# Shaping a minibinder against a CdiI immunity protein

The target was a CdiI immunity protein domain-containing protein from an Acetobacteraceae bacterium.

Target sequence: MKRPPNWFDLVKEIIKDFSDLDHQKRSFYGDEFFASSAAEMCAFALDDYTVDEWLETYYDKLPPRLRDDMTEFVEQAMELPGDSAYDTIEDCLYSPEWVKIRALATSLTEQLEHLPDPKES

Starting binder: PSESERALERVKEIGRALLEGVDDPEEAIREQLRAANRIRDLSEEDLKTLRRVLLMVMKLYPEEFVKVGREMFEGMKEGPGKEILRRLLEAAEQ

Here is the predicted structure of the unmutated complex.
Amino acid sequence: MKRPPNWFDLVKEIIKDFSDLDHQKRSFYGDEFFASSAAEMCAFALDDYTVDEWLETYYDKLPPRLRDDMTEFVEQAMELPGDSAYDTIEDCLYSPEWVKIRALATSLTEQLEHLPDPKES
Amino acid sequence: PSESERALERVKEIGRALLEGVDDPEEAIREQLRAANRIRDLSEEDLKTLRRVLLMVMKLYPEEFVKVGREMFEGMKEGPGKEILRRLLEAAEQ
Repeated sequence: MKRPPNWFDLVKEIIKDFSDLDHQKRSFYGDEFFASSAAEMCAFALDDYTVDEWLETYYDKLPPRLRDDMTEFVEQAMELPGDSAYDTIEDCLYSPEWVKIRALATSLTEQLEHLPDPKES
Repeated sequence: PSESERALERVKEIGRALLEGVDDPEEAIREQLRAANRIRDLSEEDLKTLRRVLLMVMKLYPEEFVKVGREMFEGMKEGPGKEILRRLLEAAEQ
């Protein structure tokens, strides 16, 4: 029986979105209603899904590498420049900081793929 | 804070409770949409926040959100809450 989504599912979703350049292109160029900018992705992660609070809540239950990489992700997301720091969407998406956070998010997506929900343990 | 700003804070509080889990998601969503219905105007930034929180709740509880949203839609006053709900319900039909 399929259970409803929960906090961990949303944390995994936003991290996957940060790993996904094609998703970012679709969001930044055309989808005004949903995640339409880099700043909005950061707001989903930090203000709505509260990935930093999830990490704090479950920190001691996570594998050490995962907790370290999640900490780095939160720090990088907090430090991403606002949308006005870039002249074009391409400058944003191919900036060093976005290339770096996408690579980190890709690694995190792989680490999270088979992790049981820490709430259940 | 204005009445619309207080209503947005209520929407966010209920969204946080739904994120963490509640016993009666349908009633919580109903209260959230009542709060959204009280919003008359908001800054552009706060409108984005309202949209994100309601989208998050629809992702968490898609069946309950659509059910309650459809029940309440016609009775809601025109405003940001109704417009966002309209778009979310349209997206759910896809």

Every structure and effect on binding described here came from computational prediction, not from a laboratory measurement.

## Binder helices 1 and 3

The first design combined p.Leu19Val, p.Glu20Arg and p.Met56Ser. Leu19 had rested on target Trp7, Glu20 had grazed target Lys119, and Met56 had lain against target Leu10, Asp48 and Tyr49. This binder was predicted to be a far stronger hit than the start and became the running best. The pose shifted: Val19 made a backbone hydrogen bond to target Arg3, Arg20 formed a salt bridge with target Glu53, and Ser56 sat against target Phe44, Asp48 and Tyr49. Smaller side chains at 19 and 56 may have allowed a closer fit.

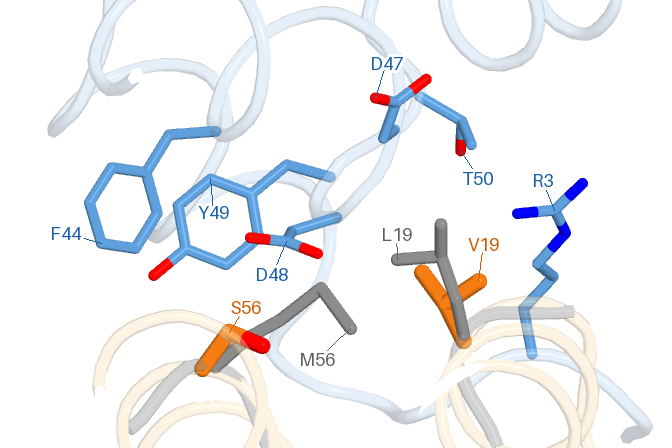
Changes p.Leu19Val and p.Met56Ser in the new pose, with old side chains gray, new ones orange, and target residues including Arg3, Phe44, Asp48 and Tyr49 blue. Here and below, any dashes link polar atoms that lie close in one sampled model; the discussion ignores those that don't recur across predictions.

Next came p.Gly21Gln, p.Ser56Tyr and p.Lys59Phe. Gly21 had brushed target Lys2 and Arg3, Ser56 had occupied its site beside target Phe44, and Lys59 had contacted target Asn6 and Leu10 while pairing with Glu13. With these changes in place, predicted binding was far weaker than for the running best. No reliable pose emerged, so crowding at 56 and loss of the lysine's charge were only plausible causes.

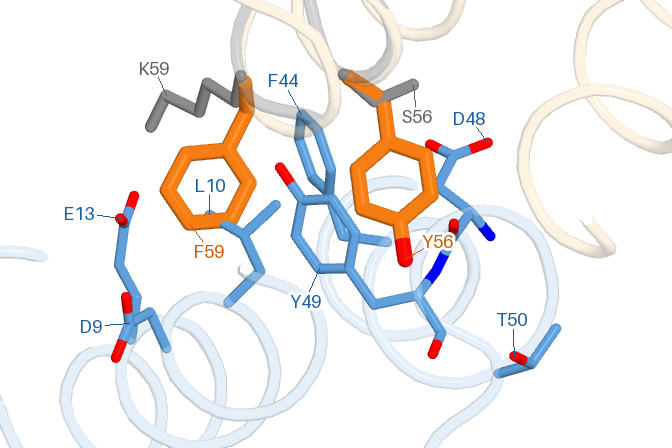
Changes p.Lys59Phe and p.Ser56Tyr, overlaid on the earlier pose near target Leu10, Glu13, Phe44 and Tyr49.

Changes p.Leu55Trp and p.Ser56Leu replaced neighbors that had touched target Phe34 and the Phe44, Asp48 and Tyr49 cluster, respectively. Placed in the running best, they shifted predicted binding very unfavorably. Trp55 reached target Phe44, but Leu56 lost Tyr49, and binder Arg52 no longer lay against target Ala43 and Asp48. The added bulk probably unseated helix 3.

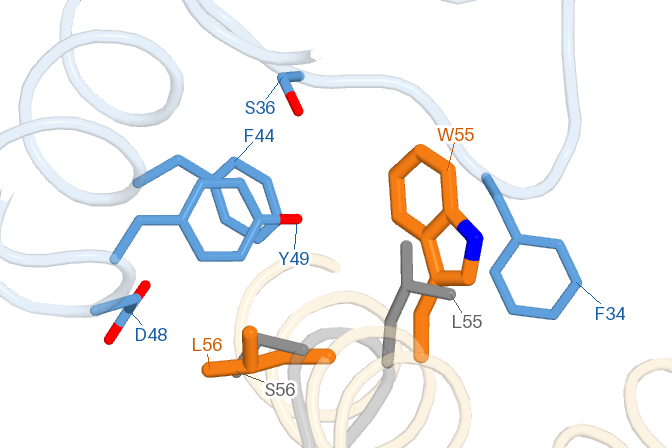
Changes p.Ser56Leu and p.Leu55Trp beside target Phe34, Phe44, Asp48 and Tyr49.

## The rim and binder helix 5

Another design carried p.Arg16Asn and p.Val22Gly. Arg16 had lacked a steady partner in the running best, and Val22 had only grazed target Lys2. The binder was a comparable hit in the prediction and was not kept. Neither new residue gained a partner, which likely explained the tolerance, although binder Lys48 now touched target Glu40.

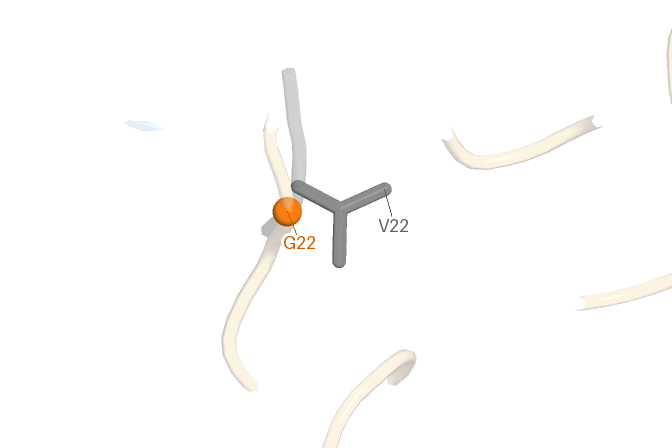
Change p.Val22Gly, with no target residue near enough to draw.

Of the residues replaced by p.Val66Lys, p.Met72Phe and p.Arg87Lys, only Arg87 had steadily touched the target, at Phe33 and Phe34. With these in place, predicted binding was stronger, and all three entered the running best. Lys87 lay on the same rings and the other two stayed off the interface, so the contacts did not explain the gain.

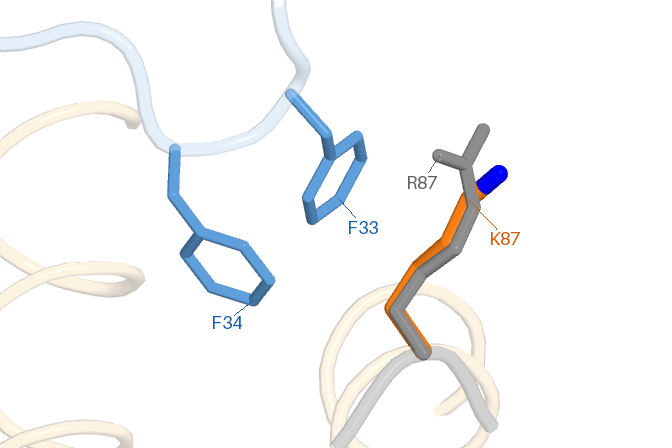
Change p.Arg87Lys beside target Phe33 and Phe34.

## The target's aromatic patch, acidic residues and N-terminus

The next changes were p.Arg52His and p.Ser56Trp. Arg52 had formed salt bridges with target Glu40 and Asp48, and Ser56 had also touched Asp48. Together the changes shifted modelled binding very unfavorably. His52 hydrogen-bonded to the target backbone at Phe34 and Ala35, while Trp56 traded target Asp48 for Ile14. Histidine, shorter and mostly neutral, probably could not replace arginine between two carboxylates.

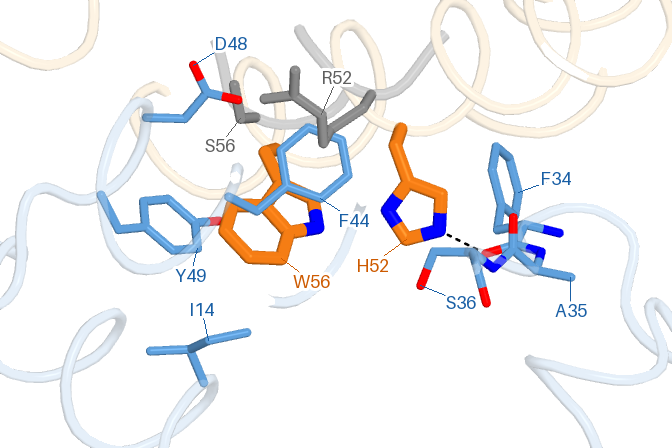
Changes p.Arg52His and p.Ser56Trp among target Ile14, Phe34, Ala35, Phe44 and Asp48.

Changes p.Gln32Met, p.Leu55Tyr and p.Tyr61Trp followed. Gln32 had made no lasting contact, while Leu55 and Tyr61 had touched target Phe34 and Pro4, respectively. This binder was computed to be a comparable hit, and the running best stood. Tyr55 added target Phe44, and Trp61 spread from target Lys2 to Pro5. Contacts with a potentially mobile chain end may have been worth little.

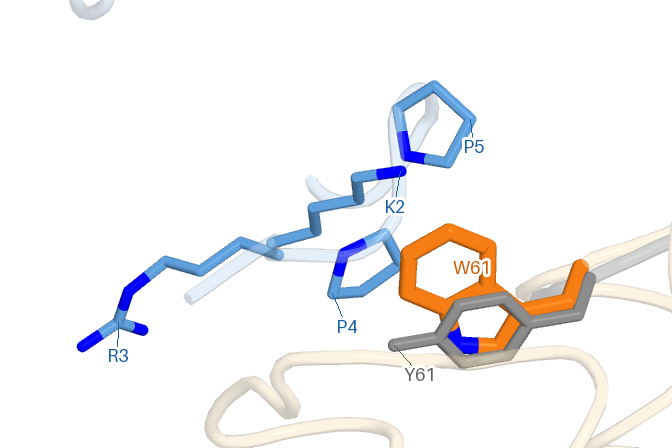
Change p.Tyr61Trp along target Lys2, Arg3, Pro4 and Pro5.

The following design paired p.Arg20Val with p.Arg51Lys. Arg20 had bridged to target Glu53 while lying near the like-charged Arg3, and Arg51 had covered target Phe33 and Phe34. With both changes in place, predicted binding was far weaker. Val20 touched only target Met1, Lys51 kept both rings, and binder Val19 and Leu60 lost target Tyr49. Looser packing around that tyrosine may have mattered more than the missing salt bridge.

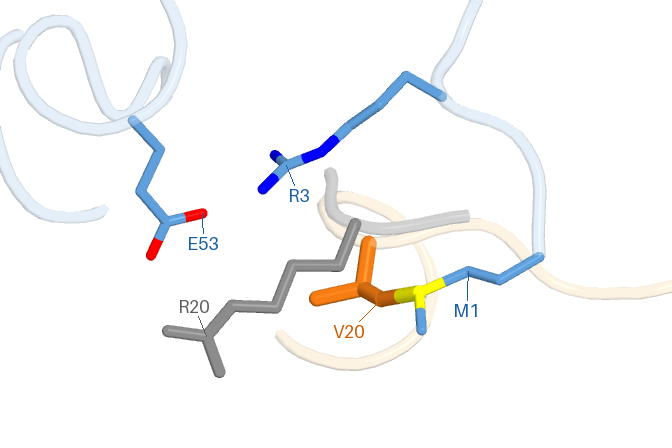
Change p.Arg20Val with target Met1, Arg3 and Glu53.

Then came p.Leu55Phe and p.Val57Ser. Leu55 had touched only target Phe34, and Val57 had no steady partner. The pair shifted predicted binding favorably and was carried forward. Phe55 spanned target Phe34 and Phe44, Ser57 stayed unengaged, and binder Val19 gained target Thr50. A plain aromatic ring plausibly suited this nonpolar patch, but tyrosine and tryptophan had reached both rings in designs that did not improve, so that contact alone was no guarantee.

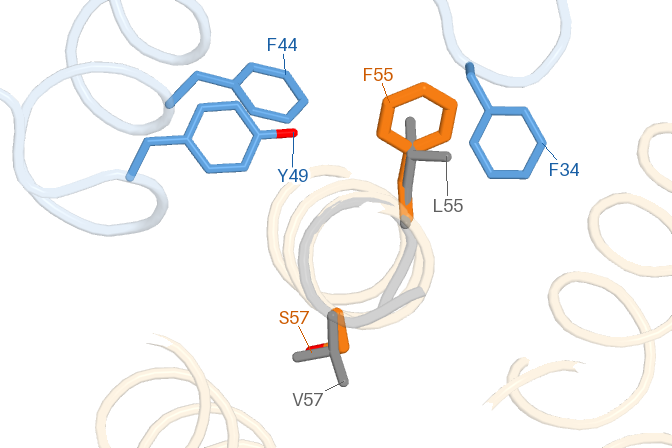
Changes p.Leu55Phe and p.Val57Ser with target Phe34, Phe44 and Tyr49.

Another design combined p.Arg51Tyr, p.Val53His and p.Lys87Arg. Arg51 and Lys87 had both rested on target Phe33 and Phe34, while Val53 had skimmed target Asp48. The binder was predicted to be a weaker hit than the running best. Arg87 gained a salt bridge with target Asp31, but Tyr51 lost target Phe33, and binder Val19 lost target Arg3, Tyr49 and Thr50. Those losses apparently outweighed the new charge pair.

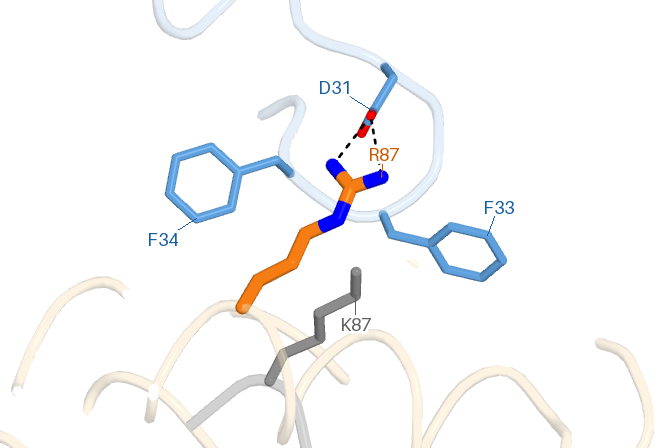
Change p.Lys87Arg near target Asp31, Phe33 and Phe34.

## Around target Asp48 and Tyr49

Changes p.Lys48His, p.Ser56Tyr and p.Tyr61Leu came next. Lys48 had touched target Glu40, Ser56 by now hydrogen-bonded to target Asp48, and Tyr61 had met target Pro4. With these in place, computed binding was far weaker. Leu61 kept its partner, but His48 scarcely reached the target, Tyr56 lost Asp48, and binder Arg52 lost its bridge to Glu40. A large ring at 56 may have disturbed the neighboring charge pairing.

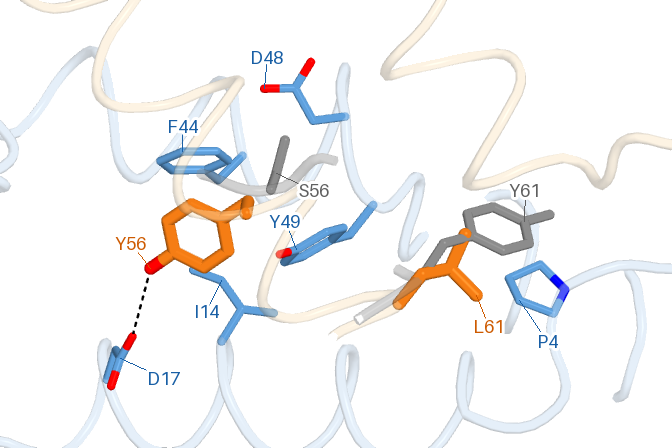
Changes p.Ser56Tyr and p.Tyr61Leu with target Pro4, Phe44, Asp48 and Tyr49.

Changes p.Asp23Trp and p.Ser56Gln replaced a loop residue resting on target Met1 and the serine bonded to target Asp48. They shifted predicted binding very unfavorably. Trp23 found no steady partner, Gln56 retained only target Tyr49, and binder Arg52 let go of target Glu40. Polarity alone seemed insufficient at 56.

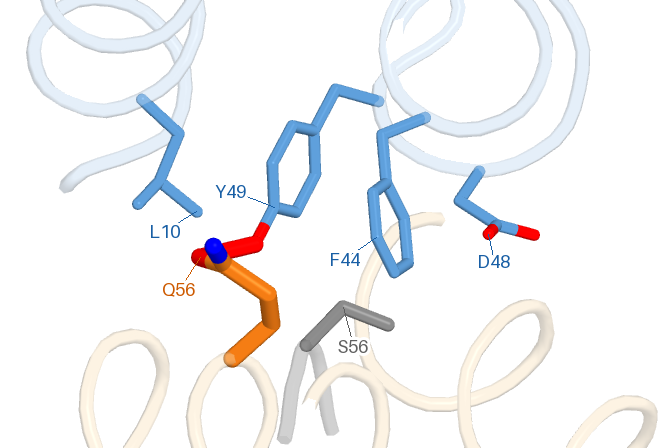
Change p.Ser56Gln among target Leu10, Phe44, Asp48 and Tyr49.

## The binder's scaffold and contact helices

Changes p.Arg10Lys, p.Arg70Lys and p.Phe73Leu all replaced residues without steady target contacts. The binder was modelled as a comparable hit and was not adopted. The new side chains also stayed off the interface, where such conservative swaps probably mattered little.

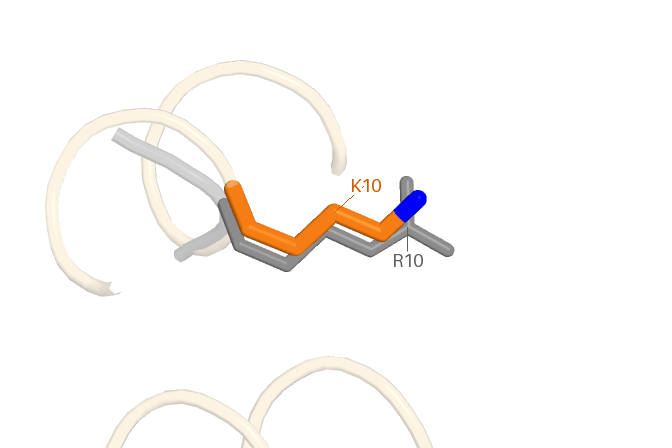
Change p.Arg10Lys, with no target residue within drawing range.

The next design carried p.Val19Phe and p.Arg20Trp. Val19 had nestled against target Asp48, Tyr49 and Thr50 with a backbone hydrogen bond to Arg3, and Arg20 had paired with target Glu53. With both aromatics in place, predicted binding was far weaker. Phe19 met target Pro4, Trp7 and Tyr49 without that hydrogen bond, Trp20 touched Glu53 without a salt bridge, and binder Ser56 lost target Phe44 and Tyr49. Bulk on helix 1 may have pried the center apart.

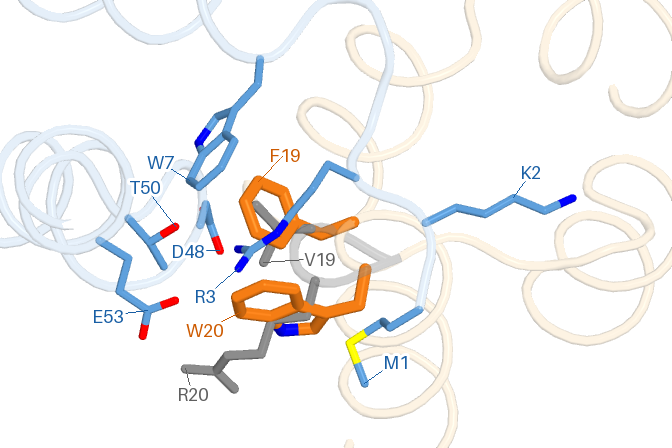
Changes p.Val19Phe and p.Arg20Trp near target Arg3, Trp7, Thr50 and Glu53.

Changes p.Arg20Gln, p.Thr49Ala and p.Glu83Met followed. Arg20 had contacted target Arg3 and Glu53, Thr49 had grazed target Glu40, and Glu83 had leaned on target Phe33. They left predicted binding about where it was and were not kept. Ala49 and Met83 preserved the old contacts, while Gln20 merely brushed the target's N-terminus. The Glu53 bridge thus seemed dispensable, perhaps because repulsion from Arg3 disappeared with it.

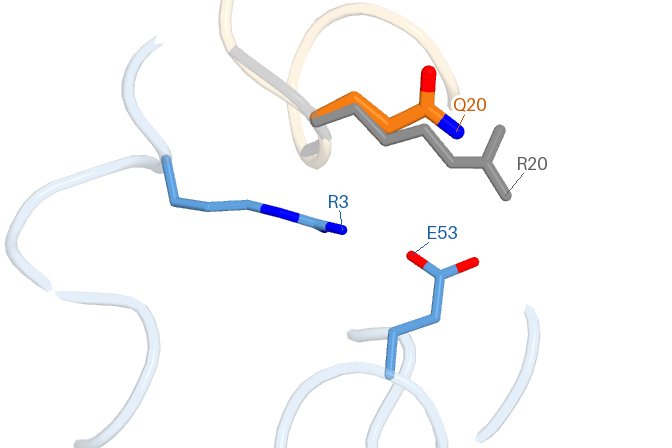
Change p.Arg20Gln with target Arg3 and Glu53.

Another design joined p.Thr49His, p.Ser56Asn and p.Lys87Tyr. Thr49 had skimmed target Glu40, Ser56 had bonded to target Asp48, and Lys87 had covered target Phe33 and Phe34. This binder was predicted to be a far weaker hit. All three positions kept their partners, and Asn56 even added a hydrogen bond to target Tyr49, but binder Val19, Arg20 and Arg52 each lost some packing. Even asparagine may have been too large for the site.

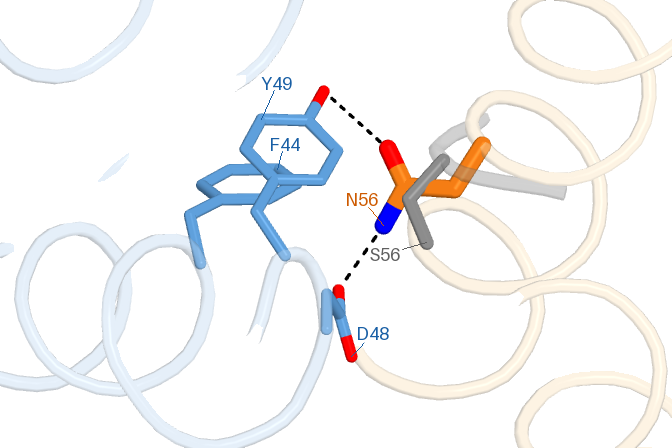
Change p.Ser56Asn against target Phe44, Asp48 and Tyr49.

## The whole interface

The best design overall carried p.Leu19Val, p.Glu20Arg, p.Leu55Phe, p.Met56Ser, p.Val57Ser, p.Val66Lys, p.Met72Phe and p.Arg87Lys. It was predicted to bind far better than the start, with a confidently modelled interface.

Final binder: PSESERALERVKEIGRALVRGVDDPEEAIREQLRAANRIRDLSEEDLKTLRRVLFSSMKLYPEEFKKVGREFFEGMKEGPGKEILRKLLEAAEQ

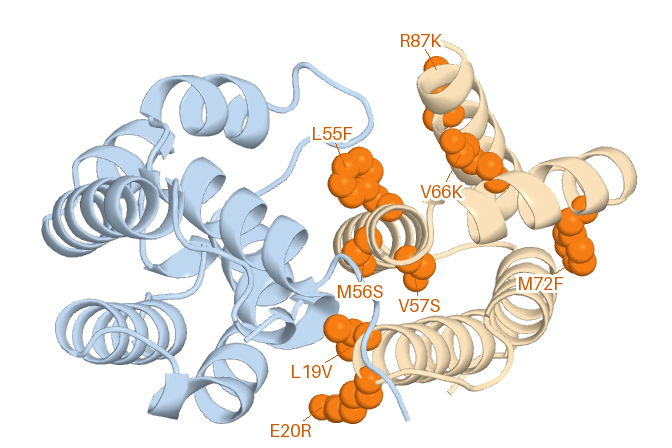
The final complex, with the target pale blue, the binder pale orange and side chains that differ from the start as orange spheres.

The predictions favored an interface centered on binder helix 3: arginine at 52 between target Glu40 and Asp48, phenylalanine at 55 across target Phe34 and Phe44, a small serine at 56 beside target Asp48 and Tyr49, and lysine at 59 facing target Glu13. On one flank they favored a compact valine at binder position 19, with arginine or glutamine at 20. On the other, binder Arg51, Ile84, Lys87 and Leu88 supplied aliphatic surface to the target's Phe33 and Phe34 patch.

Every design that enlarged Ser56 was predicted to bind far worse, as were those that replaced Arg52 or Lys59, put aromatics at 19 and 20, or paired Val20 with Lys51. Because changes always came in groups, each single-position preference remained an inference. Overall, the predictions favored preserving the central fit over adding contacts at its expense.